The binder covers a patch of Methanospirillum NrdH-redoxin where loops meet helices, and where hydrophobic side chains lie among charged ones. It is a nanobody, and it reaches this surface with its three CDR loops and part of its framework.

Target sequence: MKDGAGFIVYTLEFCPRCEILKEYLESQGIRFSIADMSSAASLTELRVNGVFVQEAPVLQMGKKFLTSKELFGGSDTVNESAIAALQ

Starting nanobody: EVQLVESGGGLVQAGGSLRLFCAASGFTFENYTDAWLRQAPGKRREWVADINYRGRINYADSVKDRFTISRDNAKNTVSLQMNSLKPEDTAIYFCARIAIIPDRGGDLTIILKEYWGQGTQVTVSS

All structures and binding changes here come from a model's predictions, not from measurement. Residues are numbered sequentially along each chain, with no antibody scheme. Each mutant is made from and compared with the baseline, the best design so far.

## T28I in CDR1

Binder T28 has no steady contact with the target. How should T28I compare with the baseline? Predicted binding is comparable, and threonine stays. Isoleucine finds no partner either, which probably explains the indifference.

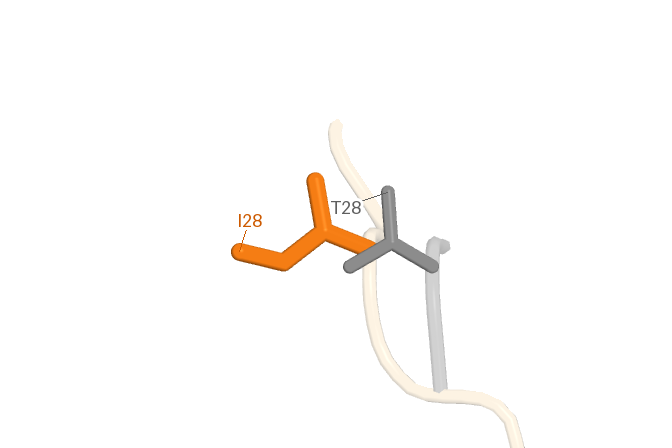
T28I, with the old side chain gray and the new one orange; target residues, otherwise blue, are too distant to appear. Each close-up shows one of several predicted models, with close polar atoms joined by dashes; the text goes by what most predictions agree on, which may be fewer bonds.

## T109Q in CDR3

Binder T109 just grazes target E55. Say we make T109Q: gain, loss or no real change? No real change is predicted, so the baseline stands. Glutamine brushes target R17 and E55, apparently too lightly to matter.

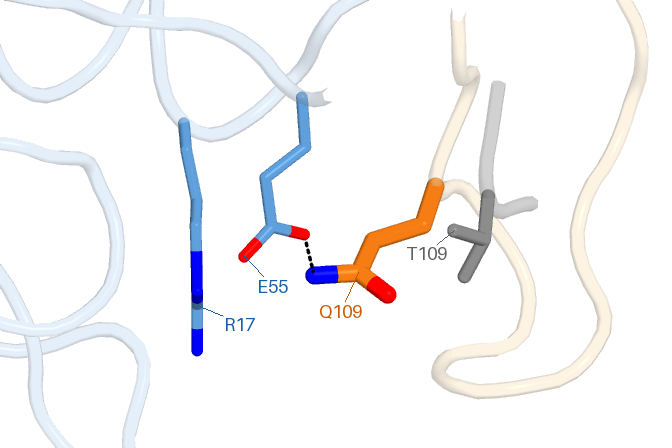
T109Q beside target R17 and E55.

## D103P in CDR3

Binder D103 has no lasting hold on the target. Any binding penalty from D103P? None; the model predicts a bonus, and this mutant becomes the baseline. Proline lightly touches target F14 and P16, while binder T33 and W47 gain contacts with target S38 and T44, respectively. A rigid, uncharged ring may steady the loop beside these nonpolar residues.

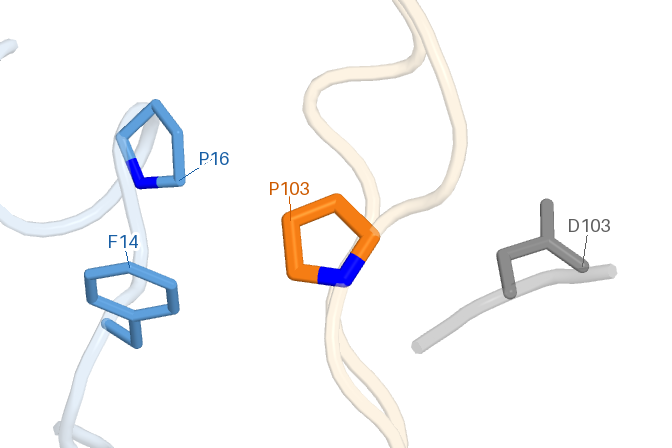
D103P near target F14 and P16, with the old binder laid onto the new pose.

## E114L in CDR3

Binder E114 rests against target L43 and forms a salt bridge with R47. In what direction, if any, would E114L move binding? Downward, by prediction, so glutamate stays. Leucine keeps neither contact, suggesting that the charge pair helps hold this side chain in place.

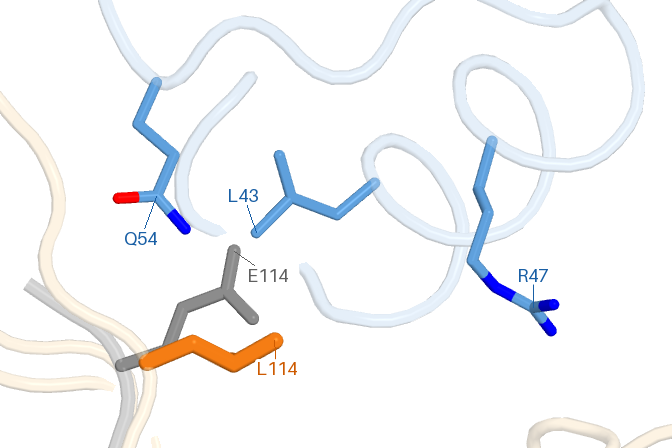
E114L with target L43, R47 and Q54.

## Y53G in CDR2

Binder Y53 lies against target E13 and hydrogen-bonds to it. Would Y53G be a step backward? Yes, computed binding worsens, and we keep tyrosine. The mutant cannot be placed reliably, so its contacts are unknown. Losing the ring and hydroxyl, or loosening the loop, could account for the drop.

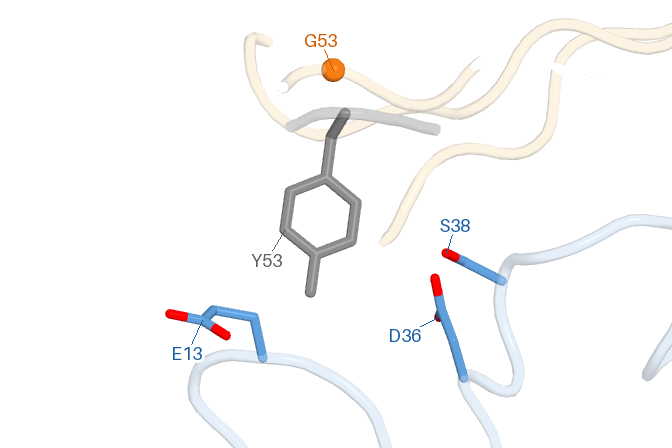
Y53G laid onto the earlier design's pose, near target E13, D36 and S38.

## D50L in the framework

Binder D50 sits against target A40 and hydrogen-bonds to the backbone of A40 and A41. What should we expect of D50L? Predicted binding is severely impaired, and the mutation is dropped. No trustworthy pose emerges. Those alanines begin a helix, where exposed backbone NH groups welcome a carboxylate, and leucine presumably leaves them unsatisfied.

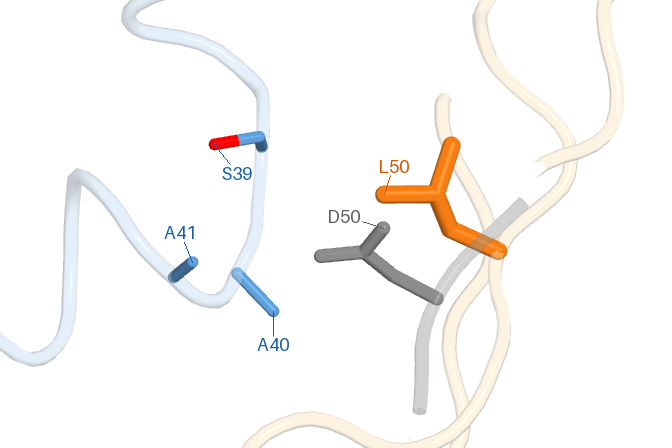
D50L beside target S39, A40 and A41.

## D50S in the framework

Suppose D50S puts a small polar residue in place of the aspartate bonded to that helix. Gain, loss or neither? A large predicted loss, so aspartate remains. The binder's placement is again uncertain. Serine can hydrogen-bond, but it probably lacks the necessary reach or charge.

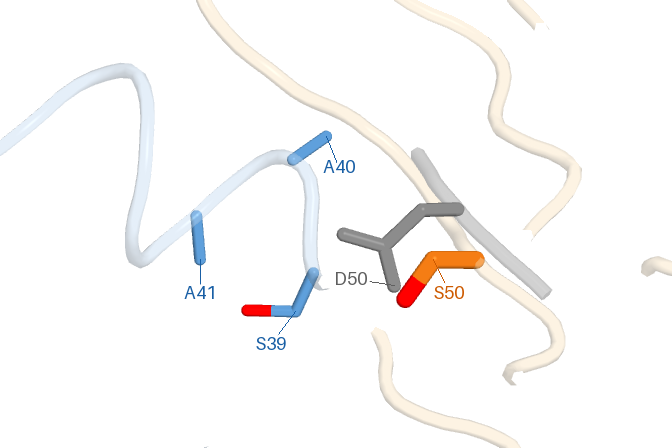
D50S near target S39, A40 and A41.

## D50V in the framework

D50V trades the same aspartate, with its bonds to target A40 and A41, for a compact branched side chain. Is there a penalty? Yes, a heavy one in the model, and the baseline holds. There is no dependable pose to inspect, but leucine, serine and valine together suggest that neither nonpolar bulk nor a hydroxyl replaces the carboxylate.

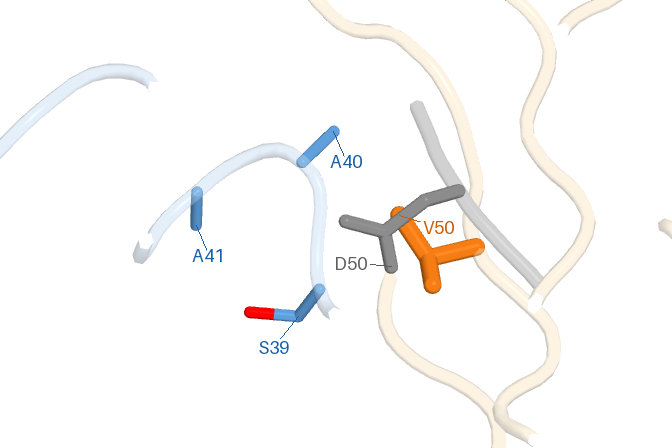
D50V with target S39, A40 and A41.

## E114S in CDR3

E114S shortens and neutralizes the binder side chain that meets target L43 and R47. Which way, if any, does binding move? It is expected to fall, so we retain glutamate. The model settles on no clear pose; plausibly, polarity alone cannot stand in for the salt bridge.

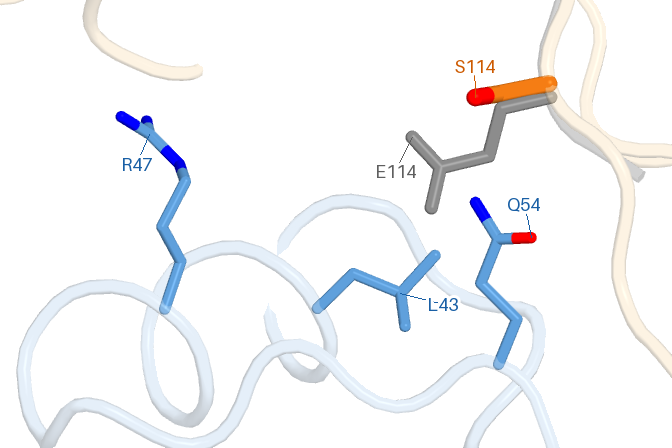
E114S near target L43, R47 and Q54.

## E114R in CDR3

E114R reverses the charge that pairs with target R47, while keeping a long side chain beside L43. Is that a step backward? Yes, predicted binding weakens, and arginine is set aside. The pose is doubtful. Repulsion may contribute, but the missing negative charge is what all three replacements share.

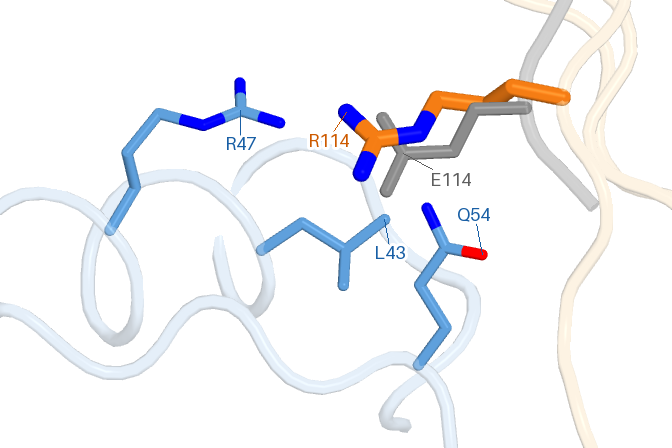
E114R beside target L43, R47 and Q54.

## I110G in CDR3

Binder I110 nestles against target L12, F14 and C15, and its backbone hydrogen-bonds to that of A56. How should I110G fare? Predicted binding improves, giving a new baseline. Glycine makes a backbone hydrogen bond with target F14, and binder P103 and L112 settle against target F14 and Q54, respectively, although binder T33 loses its hold on target S38. Removing bulk may let CDR3 seat itself better.

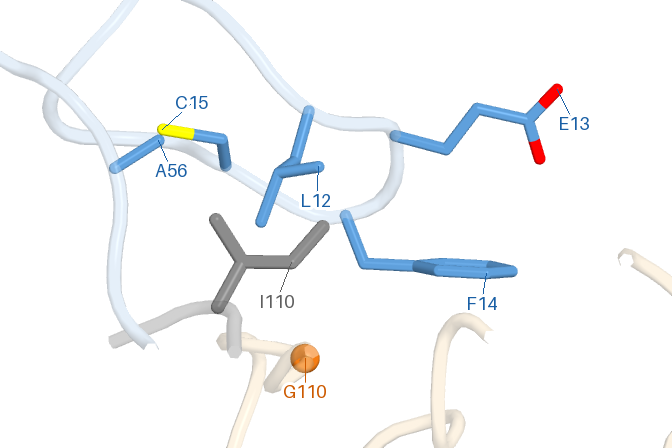
I110G among target L12, E13, F14, C15 and A56.

## P103G in CDR3

Binder P103 now leans on target F14. Say we put glycine here too, with P103G: gain, loss or no change? A loss is predicted, and proline stays. Glycine makes no steady contact. Since aspartate also ranks below proline, the ring's surface or stiffness probably matters beyond simply removing a charge.

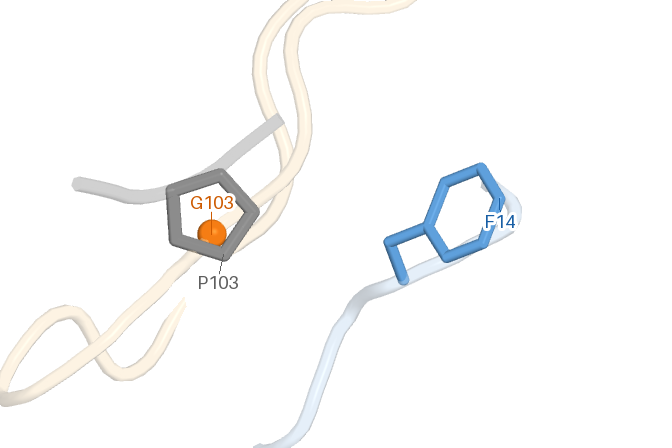
P103G near target F14, with the old binder laid onto the new pose.

## F29S in CDR1

Binder F29 has no regular partner on the target. Does F29S carry a penalty? None is predicted, and no bonus either, so phenylalanine remains. Serine also stays out of the interface, and the contacts that shift elsewhere seem to have little net effect.

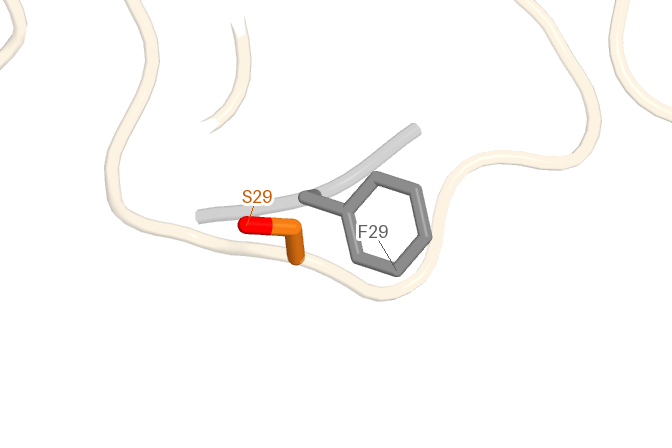
F29S, with no target residue close enough to draw.

## N31Y in CDR1

Binder N31 hydrogen-bonds to target E13. Where, if anywhere, would N31Y take binding? Upward, the model says, and the mutation joins the baseline. Tyrosine gives up that bond and lies against target F14. Contact between aromatic rings may be worth more than a hydrogen bond for which water competes.

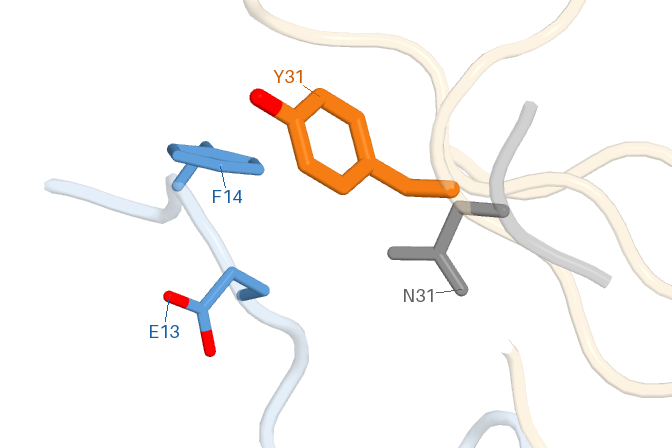
N31Y beside target E13 and F14.

## L112I in CDR3

Binder L112 touches target L12, M37, L43 and Q54, sharing a backbone hydrogen bond with Q54. Would L112I set us back? No, the prediction is more like standing still, and leucine is kept. Isoleucine loses target M37 but preserves the other contacts, and binder L108 gains one with target R17. Either isomer apparently fits.

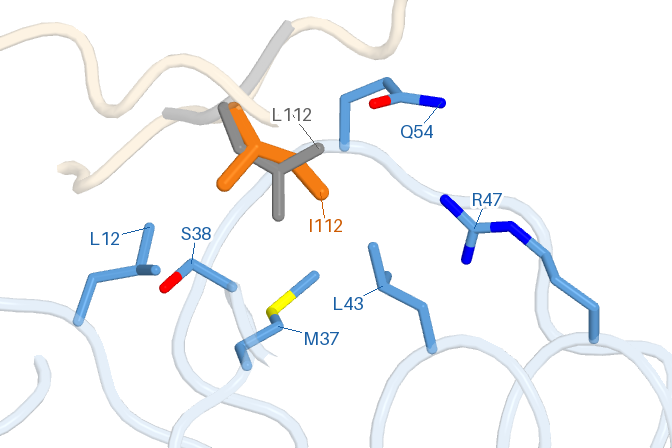
L112I among target L12, M37, L43 and Q54.

## I111R in CDR3

Binder I111 only skims target L12, Q54 and E55. How should I111R compare with the baseline? Binding is expected to improve, and we carry the mutation forward. Arginine lies along target E55 and forms a salt bridge with it, while binder P103 gains contact with target P16. Complementary charge is the likely reason.

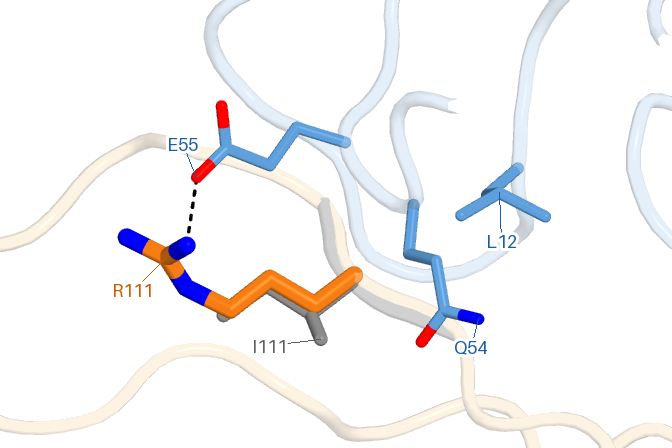
I111R with target L12, Q54 and E55.

## What this surface favors

The best design of the series carries N31Y/D103P/I110G/I111R. Its predicted binding is far better than that of the start, and its interface is modelled with confidence.

Final nanobody: EVQLVESGGGLVQAGGSLRLFCAASGFTFEYYTDAWLRQAPGKRREWVADINYRGRINYADSVKDRFTISRDNAKNTVSLQMNSLKPEDTAIYFCARIAIIPPRGGDLTGRLKEYWGQGTQVTVSS

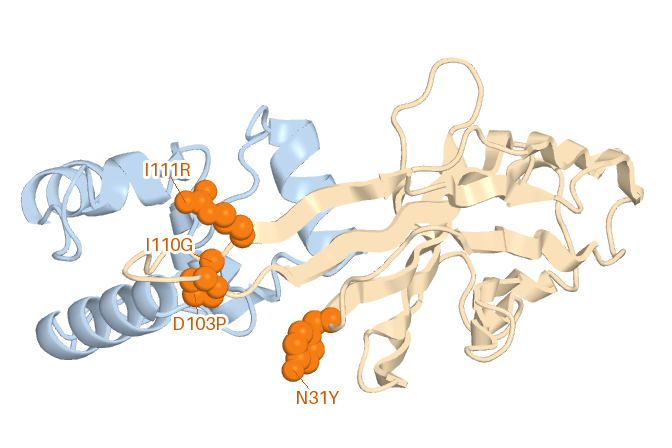
The final complex, with the target pale blue, the binder pale orange and side chains that differ from the start as orange spheres.

The predictions favor acidic residues at two binder positions: D50 at the start of the target helix bearing A40, and E114 opposite target R47. Basic residues complement the target's acids, with binder R111 meeting E55 and binder R54, never varied here, meeting E13.

Around target F14, they favor rings: tyrosine at binder position 31 and proline at 103. Position 112 suits leucine or isoleucine against target L12 and Q54. At 110, glycine is preferred to isoleucine, and in the final model its backbone bonds to target A56. The mutations tried at binder positions 28, 29 and 109 make little difference.

The changes to avoid, by these predictions, are glycine at binder position 53 or 103, loss of the negative charge at 114 and, above all, replacement of the aspartate at 50.